Client: The target is the methylamine utilization protein from Gammaproteobacteria, and the binder is a nanobody, numbered sequentially along the chain.
Target sequence: MLSKKSVVAGLVMMFVLTNASAADHTIMQNSKSFKLAGSQIEEMTIKAGDTIHFKNEDPFFHNIFSLSDLKTFDLGSYPAGESKAVVFDAAGEVEVECAIHPQMYLLLTVE
Starting binder, the first parent sequence: DVQLVESGGGLVQPGGSLRLSCAASESSVPLGTVAWYRQGPGEQRELVAVITRYGSSLYADSVKGRFTISRDNAKNMVYLLMSNLRPEDTAVYYCNRYLLAPWGQGTQVTVSS

Backbone model:
Amino acid sequence: MLSKKSVVAGLVMMFVLTNASAADHTIMQNSKSFKLAGSQIEEMTIKAGDTIHFKNEDPFFHNIFSLSDLKTFDLGSYPAGESKAVVFDAAGEVEVECAIHPQMYLLLTVE
Amino acid sequence: DVQLVESGGGLVQPGGSLRLSCAASESSVPLGTVAWYRQGPGEQRELVAVITRYGSSLYADSVKGRFTISRDNAKNMVYLLMSNLRPEDTAVYYCNRYLLAPWGQGTQVTVSS
């Protein structure tokens, strides 16, 4: 009479896959400038997985493109009131520009 | 509107080198992203290389490893160093702000044996 329980504590780590909460940002293209919450910006920091919506708030066409190694895209030209969205999945730096208005420049830092 | 002016073209032998220059007509205007294009005889214009304001660069597969795009923002200049030139690199070369018209007159590069 002796039952020795060999407790192999197989700790099953329940790996809870949490969906990282990705944020949506809106950047206005207004007065040939990139604006966040009404303020002109030339730099912005976001998290990997975030989306930026670029909304044309001028009465003429804008474009959004990047030729950065990390993220290369050209979303074409779009008229007043339209928006284009880009998802930024990788950490690093991305330069975003308007091909129509070369003074429009935004350096994104993705963390 | 700022015009970009190309220079530095010429006649070279296969395997030779040339450096092309791209200058803004007005030095106070920022260049932004600048591209080099070329158009060979009877060919469509093709993108050769691009450099962003902060120095990120892209190359067409046909020139990668042989051509180097660079810029000097203090001088408002963009350069294309072409090395190990081949007859198929013969073209008129144009620089422009990426996707912005108009095109300049270009500079002729001729690579002949």

Consultant: Everything said here about binding is a computer prediction, taken from how a model scores the interface, and none of it has been measured.

Client: Trial 1 is Thr33→Trp, in CDR1. I would appreciate it if you could let me know whether this substitution tends to improve or spoil binding to the target.

Consultant: It is predicted to spoil it, so the parent sequence stays. The model cannot place either version on the target with confidence, so no contacts explain the result. Trp replaces a small polar side chain with a large aromatic one, and that bulk may be hard to accommodate.

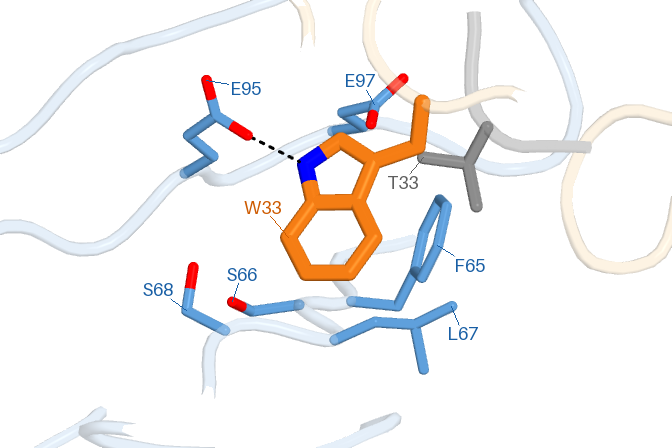
Close-up of Thr33→Trp, with the old side chain gray, the new one orange, and the target's Phe65, Ser66, Leu67, Ser68, Glu95 and Glu97 blue. Only one of the repeated predictions is pictured each time, with dashes for its possible hydrogen bonds; the description keeps to bonds found in a majority of the models.

Client: Trial 2 puts a positive charge at the same place: Thr33→Lys. Choose one label: beneficial, detrimental, or neutral.

Consultant: Detrimental, by prediction, and the parent sequence is unchanged. Again neither pose is reliable enough to read contacts from. The target has acidic residues, Glu95 and Glu97 among them, so Lys looks reasonable on charge alone. Charge is evidently not enough here, and the contacts don't say why.

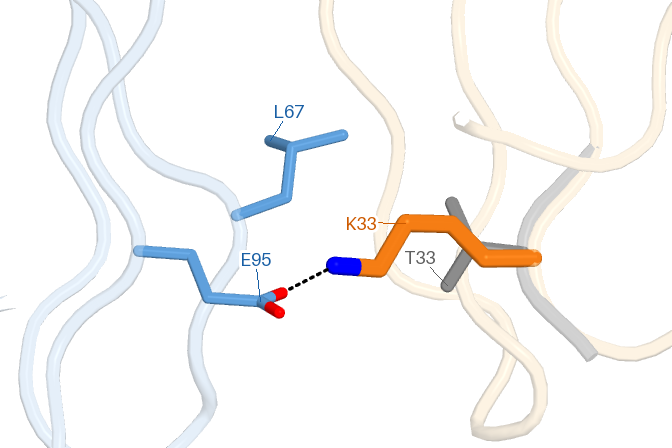
Close-up of Thr33→Lys, the old binder laid onto the new pose, with the target's Leu67 and Glu95.

Client: Trial 3 moves to CDR3, with Tyr98→Asp. Tell me plainly whether it helps or harms the binder's binding.

Consultant: Harms, according to the model, so Tyr98 stays. The mutation swaps a large aromatic side chain for a small, negatively charged one. With no trustworthy pose before or after, the likeliest reading is general: a negative charge suits a target rich in Glu and Asp poorly.

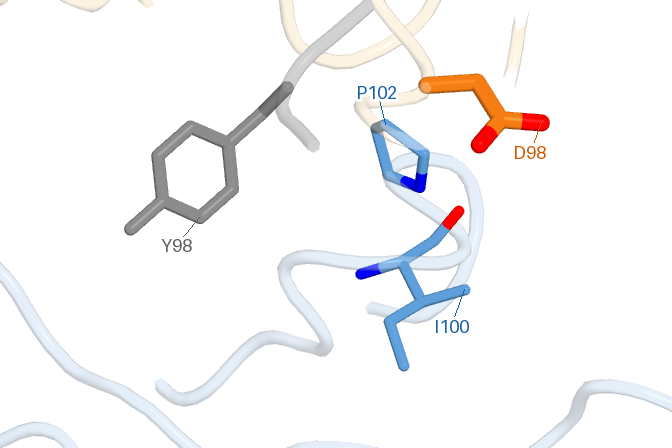
Close-up of Tyr98→Asp, the old binder laid onto the new pose, with the target's Ile100 and Pro102.

Client: Trial 4 reverses that charge: Tyr98→Arg. Is this variant a weaker or stronger partner for the target?

Consultant: Weaker, it is predicted, and the parent sequence stands. Arg is long and positively charged, yet it does not make up for the missing Tyr. The model settles on no dependable pose for either, so the contacts leave this unexplained.

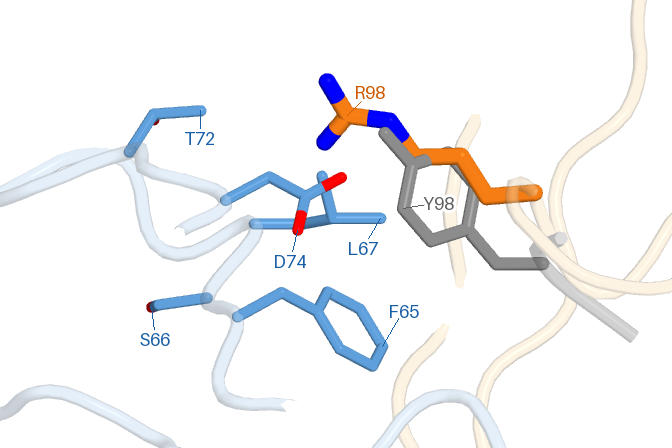
Close-up of Tyr98→Arg, with the target's Phe65, Ser66, Leu67, Thr72 and Asp74.

Client: Trial 5 is Leu100→Val, also in CDR3. Does it tend to improve or spoil binding to the target?

Consultant: It seems to do neither; the prediction is about level, and the parent sequence keeps Leu100. Val100 makes only a glancing contact with the target's Ala99, while Leu100 has no reliable pose to compare. Both side chains are greasy and differ little in size, which probably explains the small effect.

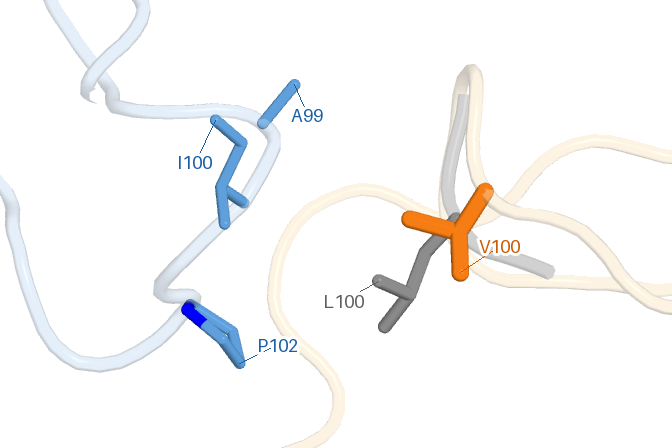
Close-up of Leu100→Val, with the target's Ala99, Ile100 and Pro102.

Client: Trial 6 returns to position 98 with Tyr98→Ile. Beneficial, detrimental, or neutral?

Consultant: Detrimental, as modelled, so Tyr98 remains. Ile is hydrophobic but has no aromatic ring, and losing the ring may be what costs. That is only an inference, since neither version has a pose worth reading in detail.

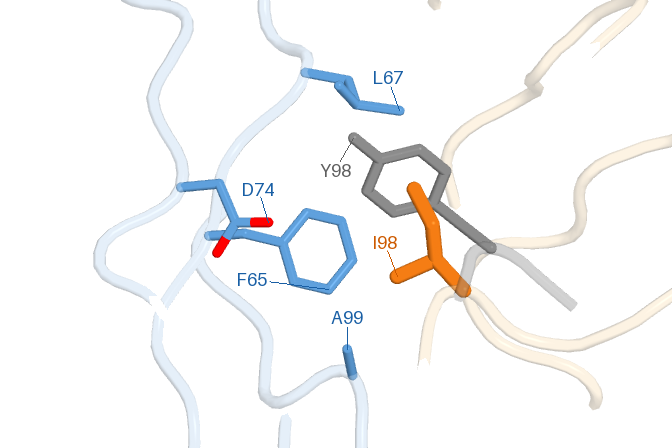
Close-up of Tyr98→Ile, with the target's Phe65, Leu67, Asp74 and Ala99.

Client: Trial 7 is Thr52→Ile, in CDR2. Tell me plainly: does it help or harm?

Consultant: Harms, the model predicts, and the parent sequence is kept. Ile is larger and cannot hydrogen-bond through its side chain as Thr can. That lost polarity may matter, though no confident contacts exist on either side to confirm it.

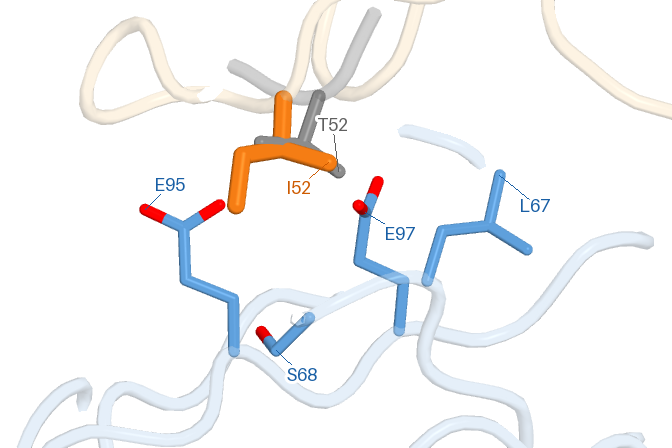
Close-up of Thr52→Ile, with the target's Leu67, Ser68, Glu95 and Glu97.

Client: Trial 8 removes only the hydroxyl at position 98: Tyr98→Phe. Is the variant a weaker or stronger partner?

Consultant: Apparently neither; the two are predicted to be about equal, and Tyr98 is retained. Phe98 lies against the target's Phe65 and Leu67, a greasy surface that suits an aromatic ring. The hydroxyl seems to add little.

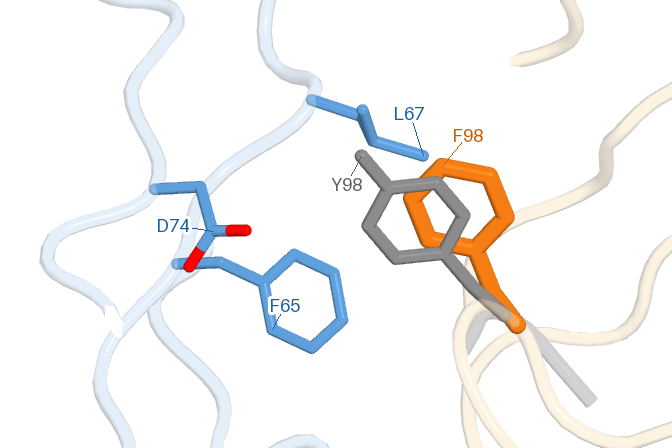
Close-up of Tyr98→Phe, with the target's Phe65, Leu67 and Asp74.

Client: Trial 9 makes two changes in CDR2 together: Ser57→Gln + Leu58→Glu. Do they tend to improve or spoil binding to the target?

Consultant: They are predicted to spoil it, and the parent sequence keeps Ser57 and Leu58. No dependable contacts are available for either residue. Glu58 adds negative charge against an acidic target, a plausible cause, but the two mutations came together and the blame cannot be divided.

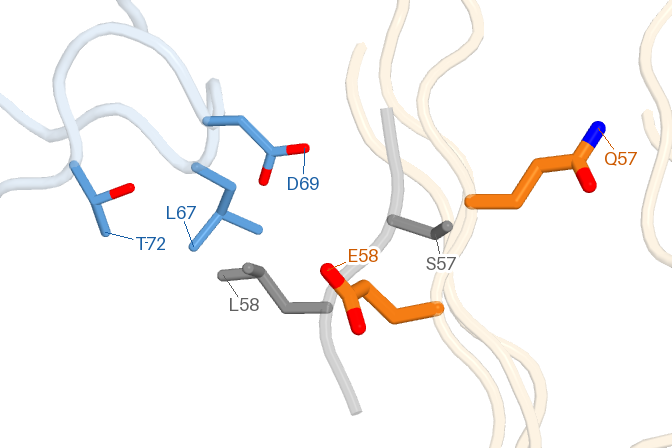
Close-up of Ser57→Gln + Leu58→Glu, with the target's Leu67, Asp69 and Thr72.

Client: Trial 10 is Tyr54→Leu, in CDR2. Choose a label: beneficial, detrimental, or neutral.

Consultant: Beneficial, and by a large predicted margin, so the parent sequence now carries Leu54. Tyr54 had no reliable pose. Leu54 nestles against the target's Glu95 and Leu107, and its backbone hydrogen-bonds to Glu95. A compact greasy side chain probably suits Leu107 better than the bulkier Tyr.

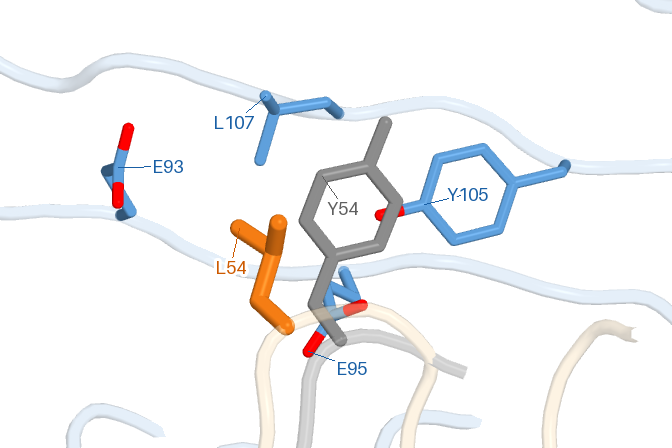
Close-up of Tyr54→Leu, with the target's Glu93, Glu95, Tyr105 and Leu107.

Client: Trial 11 tests that position again: Leu54→Thr. Does it help or harm the binder's binding?

Consultant: Harms, and the predicted loss is large; Leu54 stays. Once Thr54 is in place, the model no longer finds a pose it trusts, and the contacts with Glu95 and Leu107 go with it. Thr is smaller and more polar, so it probably makes a poorer partner for Leu107.

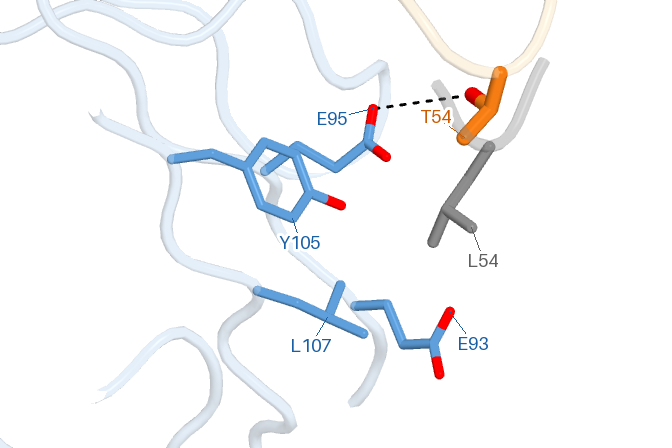
Close-up of Leu54→Thr, with the target's Glu93, Glu95, Tyr105 and Leu107.

Client: Trial 12 is Tyr98→Asn, now that Leu54 is in the parent sequence. Is this variant a weaker or stronger partner for the target?

Consultant: Apparently neither, by prediction, and Tyr98 is kept. Tyr98 rests on Phe65 and Leu67. Asn98 instead hydrogen-bonds to the backbone of Ile100 and touches Ile100 and Pro102, while Leu100 also reaches Ile100. The backbone hydrogen bond from the binder's Arg53 to Glu95 disappears. New contacts seem to offset lost ones, so an aromatic ring is not strictly required here.

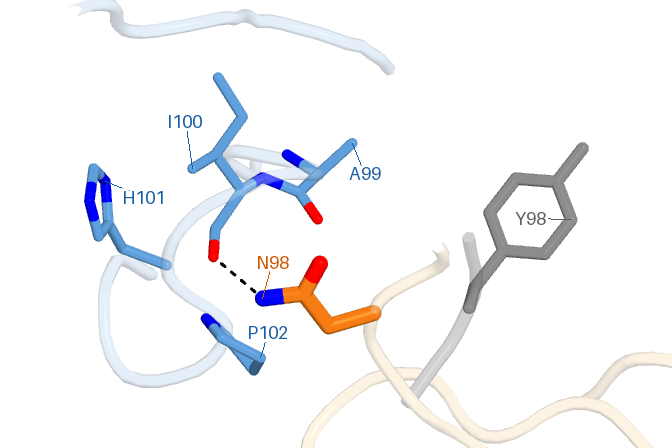
Close-up of Tyr98→Asn, the old binder laid onto the new pose, with the target's Ala99, Ile100, His101 and Pro102.

Client: Trial 13 pairs Thr33→Ser + Ser56→Val, one in CDR1 and one in CDR2. Do they tend to improve or spoil binding to the target?

Consultant: They are predicted to improve it, and the parent sequence takes both. Thr33 already hydrogen-bonds to the target's Glu97; Ser33 keeps that bond and adds one from its backbone. Residue 56 has only light contact with Leu67, Asp69 and Glu95 before and after, losing a brush with Ser68. The extra bond may contribute, but this trial cannot say which mutation matters.

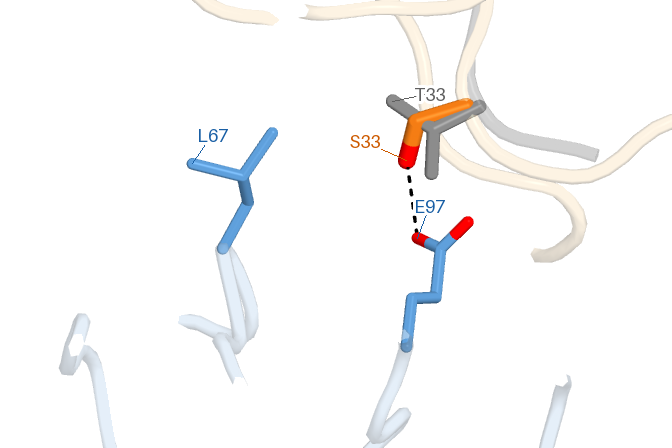
Close-up of Thr33→Ser from the paired trial, with the target's Leu67 and Glu97.

Client: Trial 14 is Thr52→Ser. Beneficial, detrimental, or neutral?

Consultant: Detrimental, in the model's view, so Thr52 stays. Thr52 both leans on the target's Leu67 and hydrogen-bonds to Glu95. Ser52 keeps the hydrogen bond but loses the Leu67 contact, and the binder's Leu58 lets go of Leu67 too. Ser lacks Thr's methyl group, which probably accounts for the lost greasy contact.

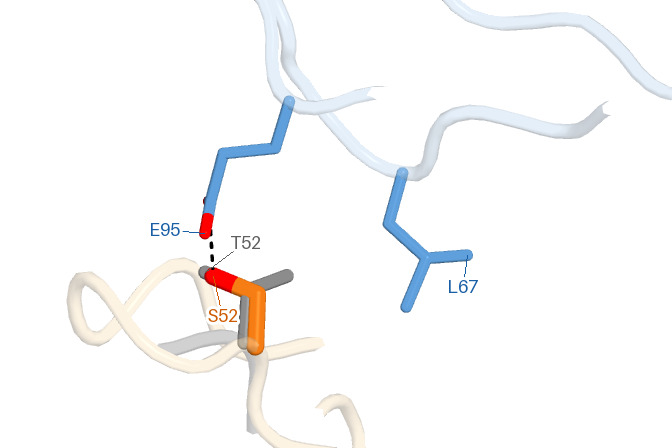
Close-up of Thr52→Ser, with the target's Leu67 and Glu95.

Client: Trial 15 is Leu58→Lys, in CDR2. Tell me plainly whether it helps or harms.

Consultant: Helps, the prediction says, and Lys58 joins the parent sequence. Leu58 sits against the target's Leu67. Lys58 keeps that contact and forms a salt bridge with Asp69. Opposite charges meeting is the likely reason for the gain.

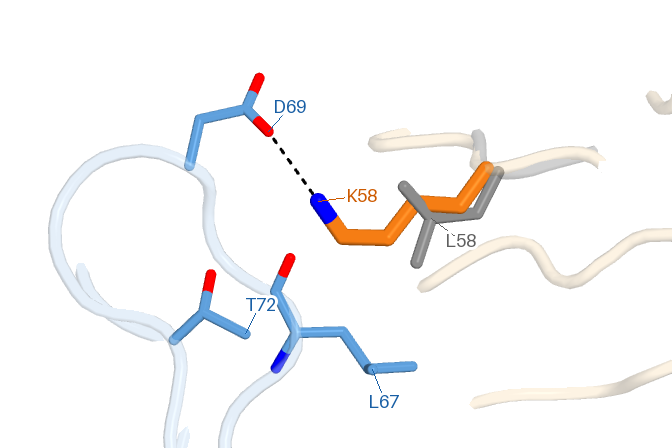
Close-up of Leu58→Lys, with the target's Leu67, Asp69 and Thr72.

Client: Trial 16 enlarges residue 56: Val56→Phe. Is the variant a weaker or stronger partner?

Consultant: Weaker, and by a wide predicted margin; Val56 is kept. Val56 lightly touches Leu67, Asp69 and Glu95, whereas Phe56 grazes only Ser68 and Glu95. Elsewhere, the binder's Pro30 gains contact with Gln103, but Arg53 loses its backbone hydrogen bond to Glu95 and Leu100 its contact with Pro102. The bulky ring probably disturbs the fit around it.

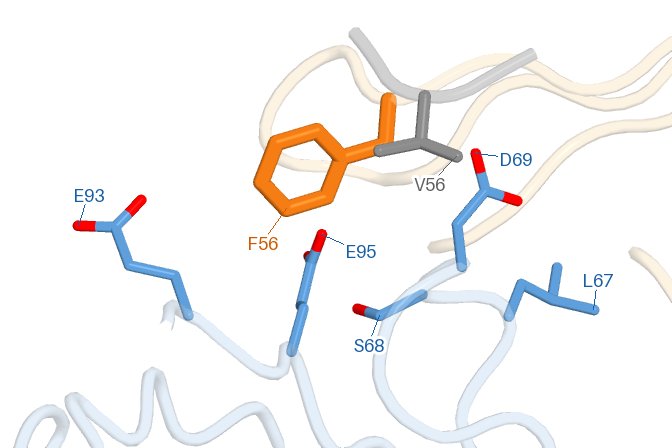
Close-up of Val56→Phe, with the target's Leu67, Ser68, Asp69, Glu93 and Glu95.

Client: Trial 17 is Gly32→Tyr, in CDR1. Does this substitution tend to improve or spoil binding to the target?

Consultant: It is predicted to improve it, and the parent sequence now has Tyr32. Gly32, with no side chain, only skims the target's Glu97. Tyr32 settles against Gln103 and Tyr105. The backbone hydrogen bond from Arg53 to Glu95 is lost, but the new aromatic contact seems to outweigh it.

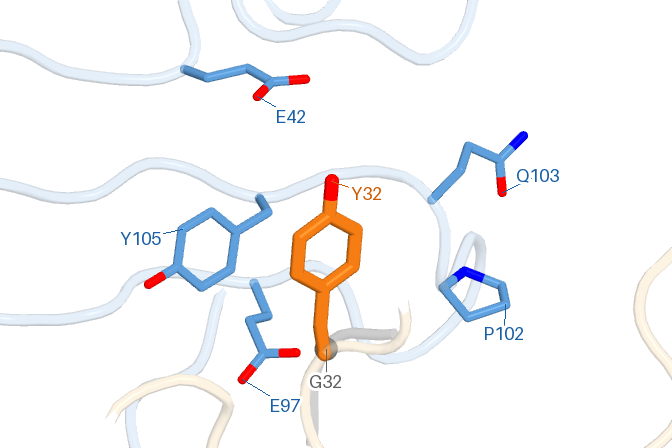
Close-up of Gly32→Tyr, with the target's Glu42, Glu97, Pro102, Gln103 and Tyr105.

Client: Trial 18 is Arg97→Pro, in CDR3. Choose a label: beneficial, detrimental, or neutral.

Consultant: Neutral, as far as the model can tell, and Arg97 stays. Both residues lie against the target's Pro102. Arg53 regains its backbone hydrogen bond to Glu95, while Lys58 loses its side-chain hydrogen bond to the backbone of Leu67. These changes may simply cancel out.

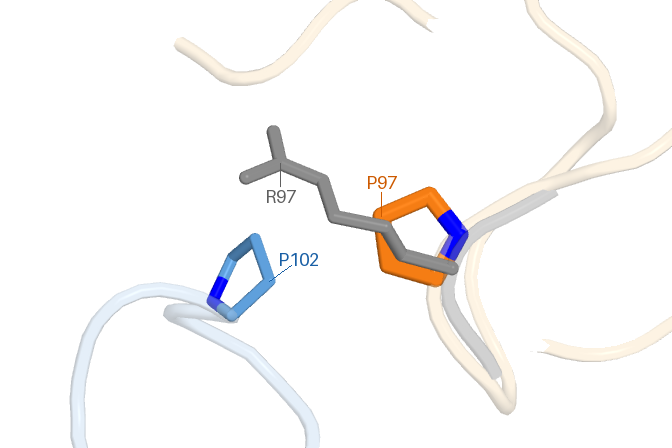
Close-up of Arg97→Pro, with the target's Pro102.

Client: Trial 19 is Val56→Ile. Does it help or harm the binder's binding?

Consultant: Neither, really, by prediction, and the parent sequence keeps Val56. Ile56 has the same light contacts as Val56, with Leu67, Asp69 and Glu95. The two are similar in size and greasiness, so a level result is unsurprising.

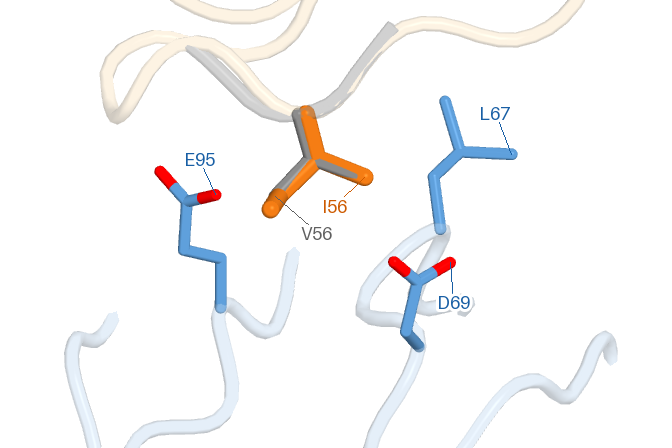
Close-up of Val56→Ile, with the target's Leu67, Asp69 and Glu95.

Client: Which sequence is best overall, and how does it differ from the starting one?

Consultant: The parent sequence as it stands after trial 17, carrying Gly32→Tyr + Thr33→Ser + Tyr54→Leu + Ser56→Val + Leu58→Lys. It is predicted to bind far better than the starting binder, and the model now places it with confidence.
Best binder: DVQLVESGGGLVQPGGSLRLSCAASESSVPLYSVAWYRQGPGEQRELVAVITRLGVSKYADSVKGRFTISRDNAKNMVYLLMSNLRPEDTAVYYCNRYLLAPWGQGTQVTVSS

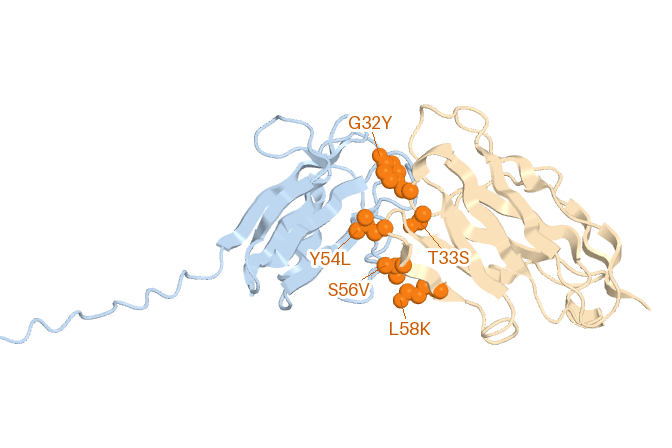
The whole final complex, target pale blue and binder pale orange, with the side chains that differ from the start as orange spheres.

Client: What does this target want from a binder, then?

Consultant: The predictions favor a CDR2-centered interface, with CDR1 and CDR3 on either side.

In CDR2, position 54 wants a compact greasy residue: Leu fits against Leu107 and Glu95, and both Tyr and Thr fare far worse. Position 52 favors Thr, which combines contact with Leu67 and a hydrogen bond to Glu95; Ile and Ser both do worse. Position 58 favors Lys, which reaches Asp69. Glu there belongs to a losing pair, so its own share of the harm is unproven. Position 56 accepts Val or Ile but not Phe.

In CDR1, position 32 favors Tyr against Gln103 and Tyr105. Position 33 suits a small polar residue near Glu97, while Trp and Lys do worse. Ser33 arrived together with Val56, so its edge over Thr is uncertain.

In CDR3, position 98 accepts Tyr, Phe or, in the improved binder, Asn; Asp, Arg and Ile do worse in the starting one. Positions 97 and 100, which sit against Pro102, look tolerant: Pro97 and Val100 change little.

Avoid bulk at positions 33 and 56, and be wary of adding negative charge near the target's acidic residues. Positive charge is no cure-all either: it pays at position 58, where it meets Asp69, but not at 33 or 98.